# A minibinder against a HigA family antidote protein

The starting design was a helical minibinder of 92 residues, modelled against an addiction module antidote protein of the HigA family from Oxalobacteraceae.

Target sequence: MRRMFNQPHPGSVLRAYFEGRSIAALARHIGMSRVTLQRIVNGAAGISPDMAYRLAAAFGTSPELWAGMQLQYDLHEAGKLERPVIERITA

Starting design: SEELSEEQKRELFYVRVLRRLFEKMAKSGELEEFFKEYPGAVEKAMSLIKDVKEDDLFDIFVMALGNFSEENQEKFFEKYKEDIEKIKKKLQ

This is the structural model for those sequences.
Amino acid sequence: MRRMFNQPHPGSVLRAYFEGRSIAALARHIGMSRVTLQRIVNGAAGISPDMAYRLAAAFGTSPELWAGMQLQYDLHEAGKLERPVIERITA
Amino acid sequence: SEELSEEQKRELFYVRVLRRLFEKMAKSGELEEFFKEYPGAVEKAMSLIKDVKEDDLFDIFVMALGNFSEENQEKFFEKYKEDIEKIKKKLQ
């Protein structure tokens, strides 16, 4: 089946916000290590709640959306895994 | 500057295409139509925040697309097929 669109890693979305700008400059601006930010934009690390607030301040967005994109991505990836049957807990 | 997998390169390219499409739709007034046409997918993202800001709209757009059924994805991407191809050529 041809894949039209999956929720991208939020690091890919972040990269669209600073297209043509330096990762090093952004890292300095938000007070984050360049290595950590590089890993996030490459999809190798997730956006933490602290990072969500820093990005929101830098780009004028809402931290809830950065955190929400990360949660939505993580749930989508986790949903690809098979799991044993887990019985619902009842009173 | 670290090497990206081919899958990651395709994902980044698609996000850049979506950013350009979003900007075009915002200028043409089609973005409001998109939010009204796909309210279920949009509502998930919008429910995370009390007050939606203009700068939130691209994040909401991406999250809504990620929540699309296969049917809605096919409908949306067929509608914008030619715009997407033109954008891809410019970004290459």
């Amino acid at each position: 089946m041809r894949r039209m669109f999956n929720q991208p890693h939020p690091g890919s979305v972040l990269r669209a916000y600073f297209e043509g700008r330096s990762i090093a400059a952004l890292a300095r601006h938000i007070g984050m290590s360049r290595v950590t930010l590089q890993r996030i934009v490459n999809g190798a690390a997730g956006i933490s709640p602290d990072m969500a607030y820093r990005l929101a301040a830098a780009f004028g967005t809402s931290p809830e959306l950065w955190a929400g994109m990360q949660l939505q991505y993580d749930l989508h990836e986790a949903g690809k895994l098979e799991r044993p049957v887990i019985e619902r807990i009842t009173a | 500057s670290e090497e990206l997998s081919e899958e990651q390169k395709r994902e980044l390219f698609y996000v850049r295409v979506l950013r350009r499409l979003f900007e075009k739709m915002a200028k043409s007034g089609e973005l409001e139509e998109f939010f009204k046409e796909y309210p279920g997918a949009v509502e998930k993202a919008m429910s995370l925040i009390k007050d939606v800001k203009e700068d939130d709209l691209f994040d909401i757009f991406v999250m809504a697309l990620g929540n699309f059924s296969e049917e809605n994805q096919e409908k949306f991407f067929e509608k914008y097929k030619e715009d997407i191809e033109k954008i891809k050529k410019k970004l290459q």

Binder helix 1 lay across target P8, S12 and R15 and formed salt bridges with target E19. Helix 4 covered target V13, Y17, L65 and M69, with hydrogen bonds to target S62 and Q72 at either end. Helix 5 met M4 and F5 in the target's N-terminal loop.

Nothing was measured in a laboratory: the structures were predicted, and each effect was judged from the computed interface. Every variant was built from and compared with the reference, the best design up to that point.

## The contact faces of helices 1 and 4

Binder L65->H gave a far poorer predicted binder. The leucine had rested against target F5, and with histidine the complex could not be modelled reliably. A polar ring was probably a poor substitute for an aliphatic partner to that phenylalanine.

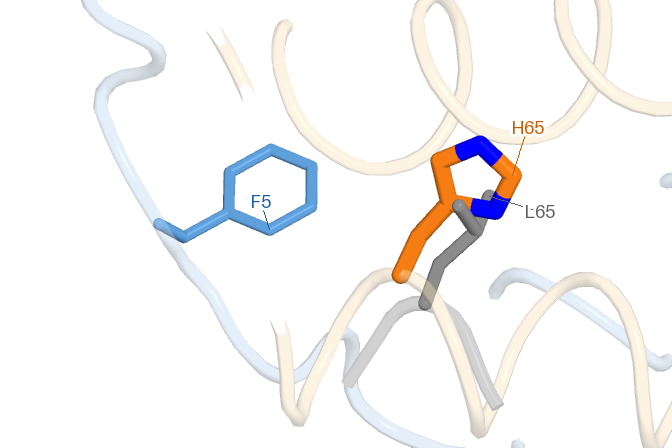
Binder L65->H beside target F5, with the old side chain in gray, the new one in orange and the target in blue. The close-ups each come from a single predicted structure, whose polar contacts are dashed; only those that persist from model to model count as bonds in the text.

D59->M + V62->E left predicted binding about the same. Methionine gave up the aspartate's hydrogen bond to target Y17 but added packing against target T61 and W66. Glutamate kept the valine's contact with target P8 and also reached V13. Gains and losses may have cancelled, and neither replacement was kept.

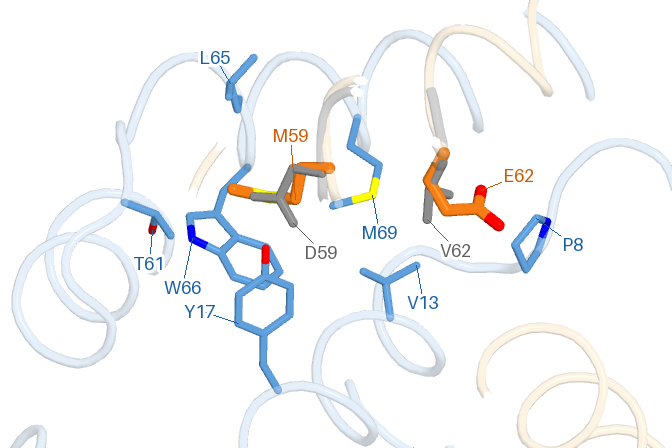
Binder D59->M + V62->E among target P8, V13, Y17, T61, L65, W66 and M69.

D59->Y underperformed in silico. Tyrosine kept the packing on target Y17, L65 and M69 and added V13, T61 and W66, but the hydrogen bond to Y17 disappeared, as did binder R20's salt bridge to target E19. The bulky ring may have shifted the binder, so that touching more residues brought no benefit.

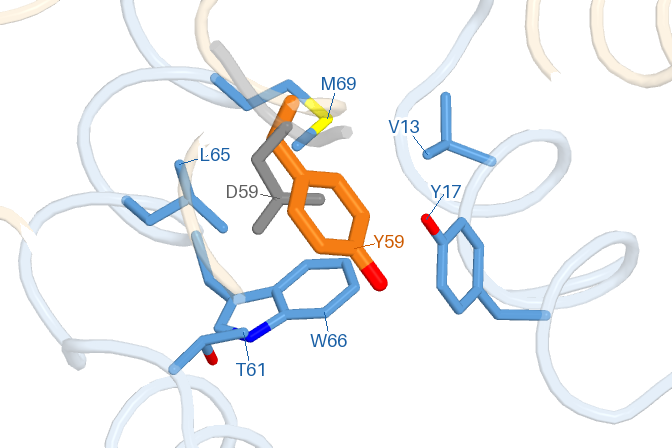
Binder D59->Y among target V13, Y17, T61, L65, W66 and M69.

The predicted effect of V15->L was strongly negative. This helix 1 valine had fitted against target P8 and S12, whereas the variant had no dependable placement. Both side chains are hydrophobic, which suggests that size or shape was the obstacle.

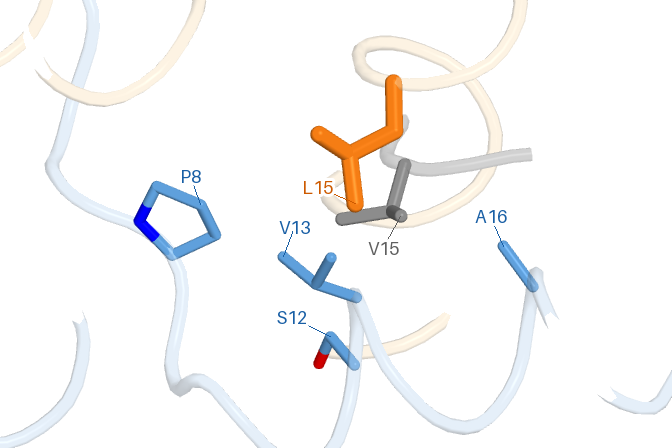
Binder V15->L facing target P8, S12, V13 and A16.

L4->I + A45->G + D56->I was predicted to weaken binding greatly, and its position on the target became uncertain. Binder L4 had touched target N42, while A45 in helix 3 only grazed target L65. Binder D56 had hydrogen-bonded to the side chain and backbone of target S62, which isoleucine's side chain cannot do. That loss was a plausible cause, though the replacements were not separated.

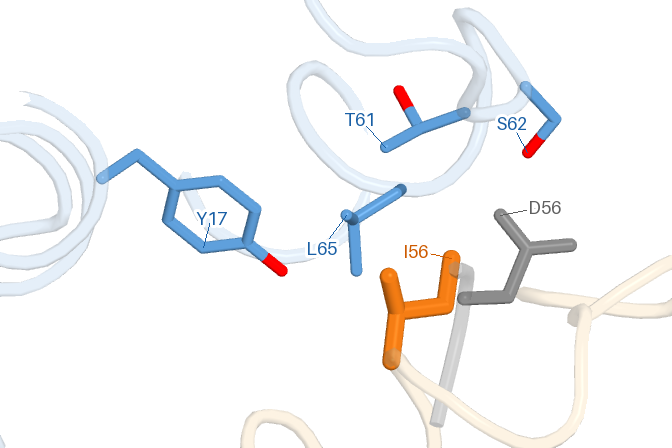
Binder D56->I near target Y17, T61, S62 and L65.

L12->M + V62->M + N67->I was a much poorer predicted binder, with no clear docking arrangement. Binder L12 and V62 had leaned on target R15 and P8 respectively, and binder N67 had hydrogen-bonded to target Q72. Either the longer methionines or the missing amide could have been responsible.

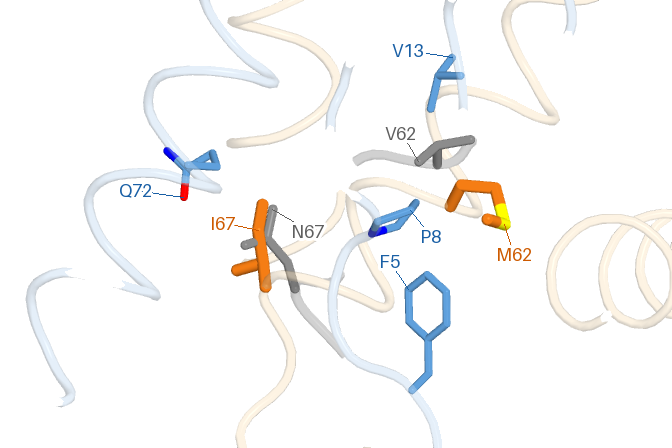
Binder V62->M + N67->I with target F5, P8, V13 and Q72.

For I60->V, the predicted effect was negative. Valine still touched target L65, but binder R16 and R20 lost their salt bridges to target E19, while new contacts formed at target R3. The local packing did not explain the result.

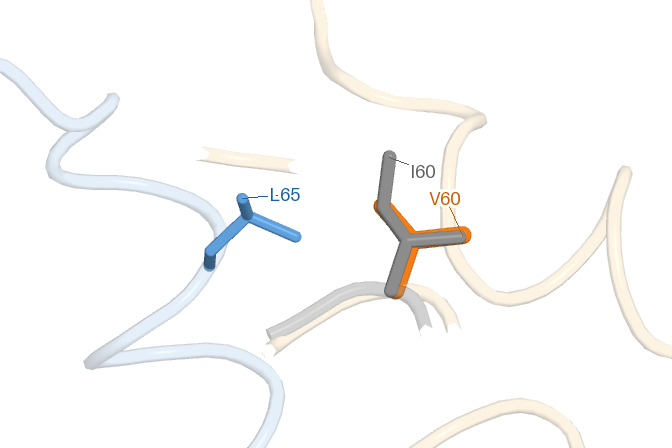
Binder I60->V against target L65.

M63->E underperformed by a wide margin in silico. Methionine had nestled against target G68, M69 and Q72, and the variant yielded no trustworthy complex. Burying a carboxylate against this uncharged patch was probably costly.

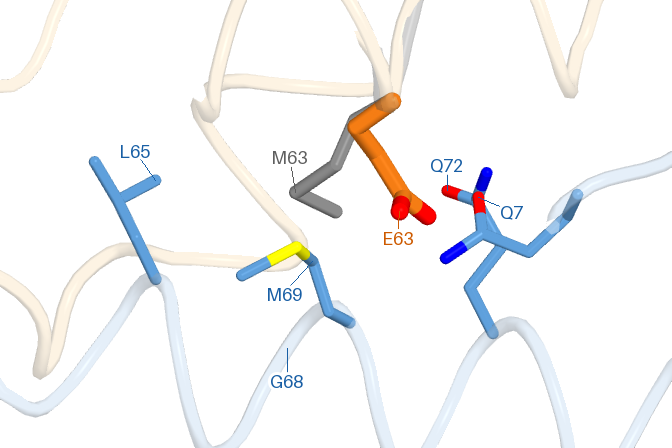
Binder M63->E, laid onto the reference pose, near target Q7, L65, G68, M69 and Q72.

## Helix 5 and the flank along helix 1

F58->V + F77->D had a large negative predicted effect, leaving the binding mode unresolved. Binder F58 had covered target V13 and Y17, and binder F77 had covered target M4 and F5. Aromatic packing was removed at both sites together, so neither could be singled out.

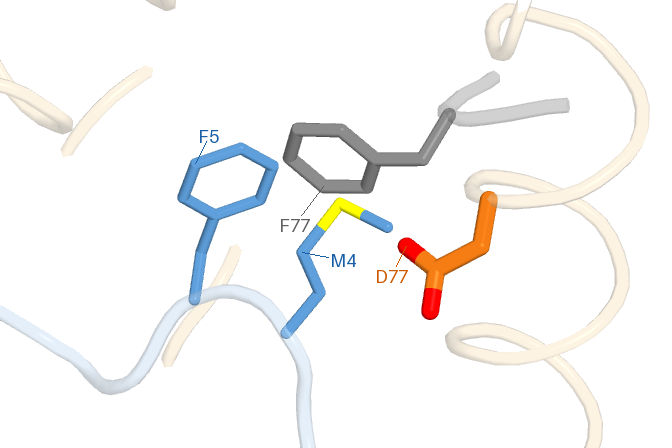
Binder F77->D beside target M4 and F5.

R19->K + E70->F outperformed the starting design in silico and became the reference. Binder position 19 went from brushing target Y17 to brushing A16, and position 70 had no consistent partner before or after. Elsewhere, binder E2 and L12 gained contacts with target I23 and A16 respectively. The replaced residues' own contacts offered little explanation.

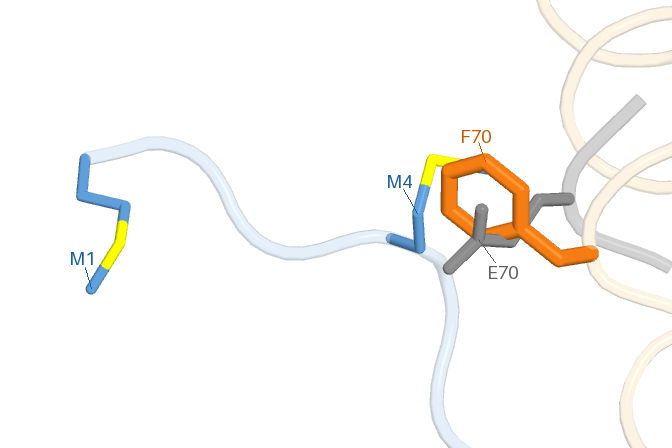
Binder E70->F near target M1 and M4.

E11->L was predicted to weaken binding sharply. The glutamate had packed against target P8 and S12 and hydrogen-bonded to S12 and the backbone of H9. With leucine, the binder could not be placed with confidence, suggesting that those polar bonds helped anchor helix 1.

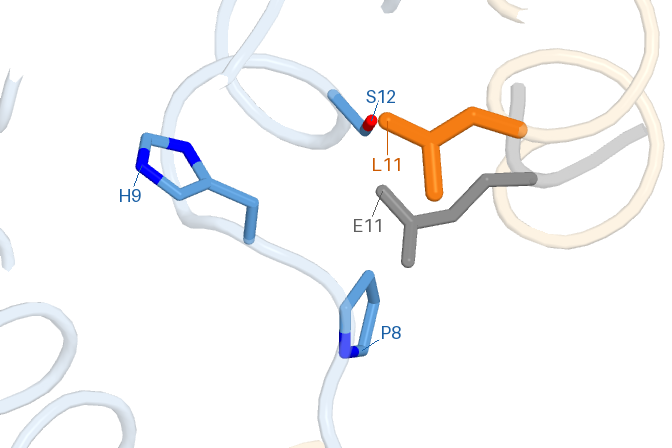
Binder E11->L, superposed on the reference pose, with target P8, H9 and S12.

## Helix 4 and its neighbouring loops

L48->G + D55->N + F68->M was a better predicted binder, and all three replacements were carried forward. Binder position 48 stayed at the fringe of target E64. N55 formed a hydrogen bond to the backbone of target F59, perhaps because an amide can donate one where aspartate cannot. Binder M68, unlike the phenylalanine before it, engaged target R3 through a backbone hydrogen bond, as did binder G66. The gain could be credited only to the set.

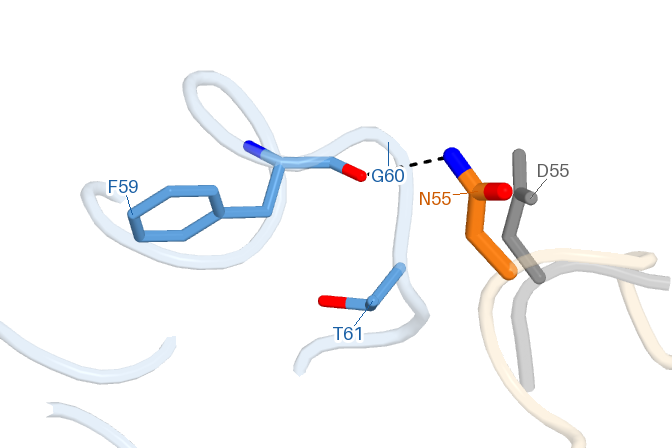
Binder D55->N beside target F59, G60 and T61.

D59->G was predicted to strengthen binding greatly, and this variant became the reference. The aspartate's packing on target Y17, L65 and M69 vanished, and glycine hydrogen-bonded to Y17 through its backbone. In helix 1, binder Q8 exchanged its bond to target N42 for bonds to S12 and the backbone of V41.

Removing a charge from a largely hydrophobic patch, without adding bulk, may have let the binder settle more closely. That reading would fit the earlier variants, in which tyrosine hurt and methionine, paired with another replacement, brought no gain.

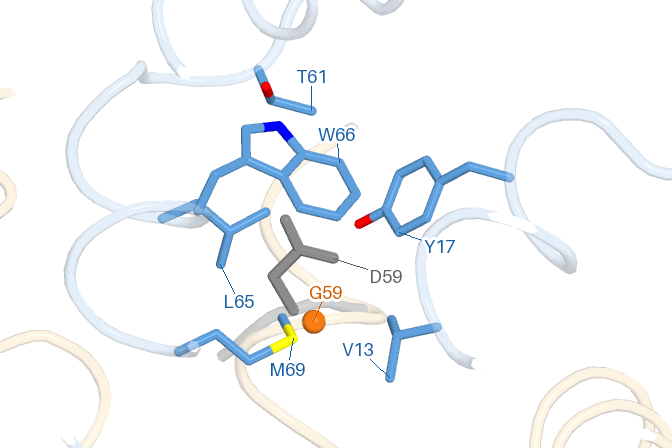
Binder D59->G among target V13, Y17, T61, L65, W66 and M69.

N55->Y + D56->T + Q73->R underperformed heavily in silico. Tyrosine kept its predecessor's hydrogen bonds and added packing on target Y17 and F59. However, threonine lost the bonds to target S62, and arginine lost those to the backbone of target M4 and F5. These polar losses may have outweighed the extra packing.

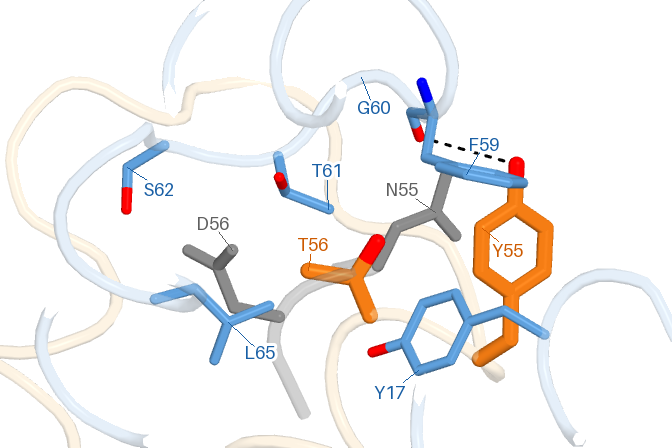
Binder N55->Y + D56->T with target Y17, F59, G60, T61, S62 and L65.

The predicted effect of G48->H was neutral, so glycine stayed. Both residues only skimmed target E64, consistent with a tolerant loop position at the edge of the interface.

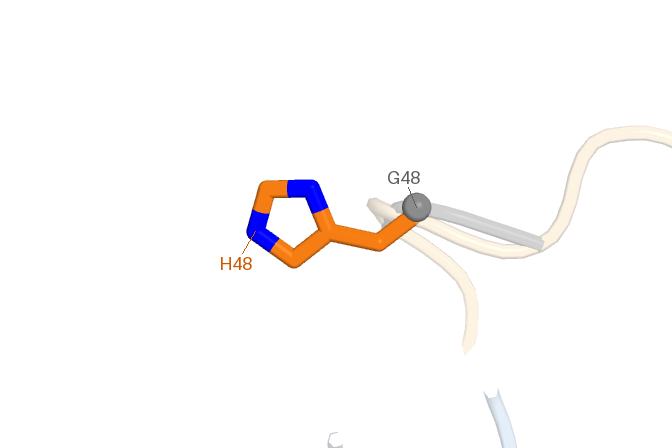
Binder G48->H, with no target residue near enough to be drawn.

D56->T alone produced a far poorer predicted binder. Threonine still met target L65 but lost the aspartate's packing on target T61 and S62 and its hydrogen bonds to S62. This replacement was thus sufficient for a large loss. Together with the earlier isoleucine variant, it suggested that this target loop favored the hydrogen-bonding geometry of a short carboxylate.

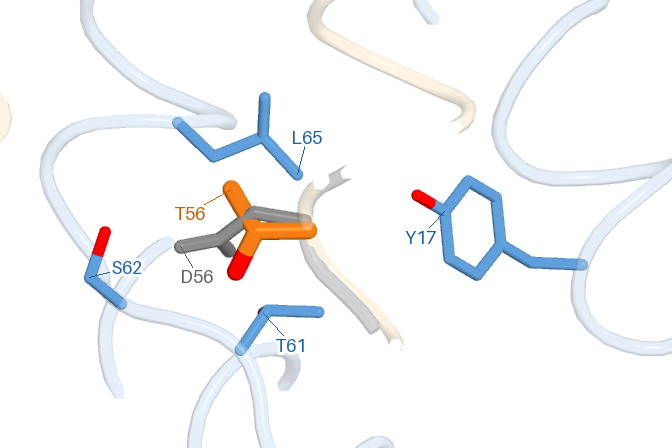
Binder D56->T near target Y17, T61, S62 and L65.

## The rim at the target's N-terminus

F70->E made no appreciable difference in silico, and phenylalanine was retained. In the reference, the ring had come to lie along target R2, R3 and M4, while glutamate touched M1 and R3. This reversal hinted that R19->K had mattered more in the earlier pair, although the surrounding design had since changed.

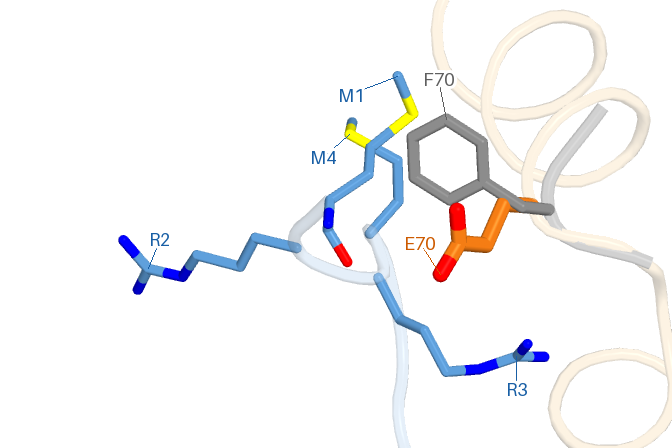
Binder F70->E alongside target M1, R2, R3 and M4.

E2->R + K53->R + F70->Y was a comparable predicted binder and was not adopted. Binder position 2 traded contact with target Q38 for a backbone hydrogen bond to N42, and position 53 stayed on target T61. Tyrosine preserved the ring's packing and added a hydrogen bond to target R2, with no net benefit to the set.

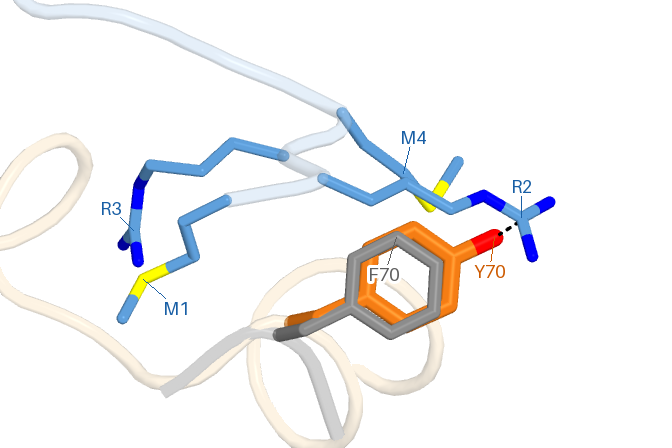
Binder F70->Y alongside target M1, R2, R3 and M4.

With F70->I, predicted binding was essentially unchanged, and the reference stood. Isoleucine touched target M1 and R3 in place of R2, R3 and M4. Acidic, aromatic and aliphatic residues had all been tolerated here, possibly because the target's terminus could adjust to each.

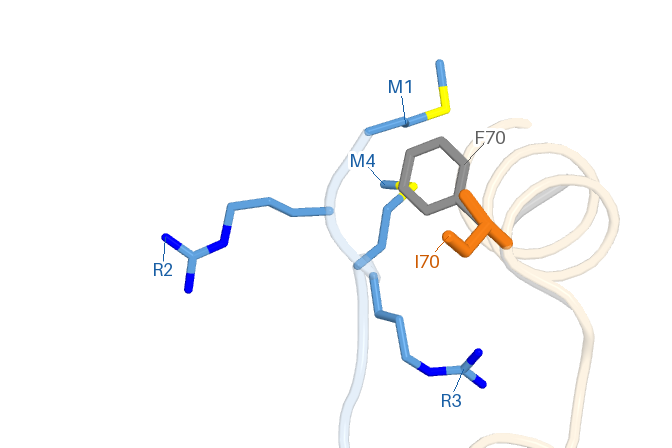
Binder F70->I alongside target M1, R2, R3 and M4.

## The whole interface

The best design carried R19->K + L48->G + D55->N + D59->G + F68->M + E70->F. It was a far better predicted binder than the start, with a confidently modelled interface.

Final design: SEELSEEQKRELFYVRVLKRLFEKMAKSGELEEFFKEYPGAVEKAMSGIKDVKENDLFGIFVMALGNMSFENQEKFFEKYKEDIEKIKKKLQ

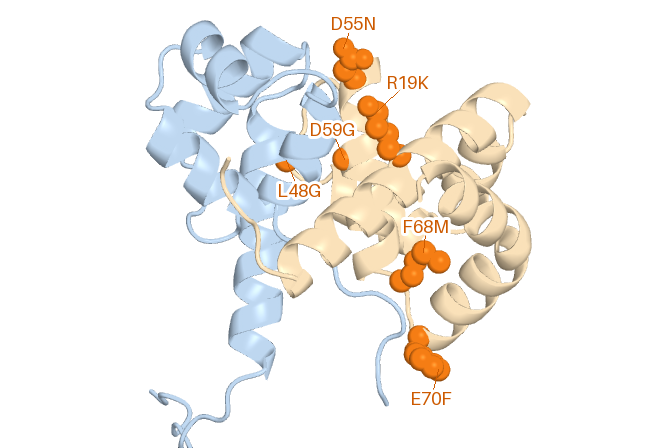
The final complex, with the target in pale blue, the binder in pale orange and the side chains that differ from the start as orange spheres.

On binder helix 4, the predictions favored glycine at 59, next to target Y17, and aspartate at 56, hydrogen-bonded to target S62. They also favored methionine at 63 against target M69 and Q72, and leucine at 65 against target F5. Support for binder F58, F77 and N55 came only from combined replacements and was less certain.

On binder helix 1, they favored glutamate at 11 for bonding to target H9 and S12, and a compact valine at 15. Basic residues at binder positions 16, 19 and 20 paired with target E19 in the final model. Binder positions 48 and 70 offered room for variation.

The changes to avoid, by these predictions, were extra bulk at binder position 15, a large ring at 59, polar or charged replacements at 63 and 65, and loss of the hydrogen-bonding carboxylates at 11 and 56.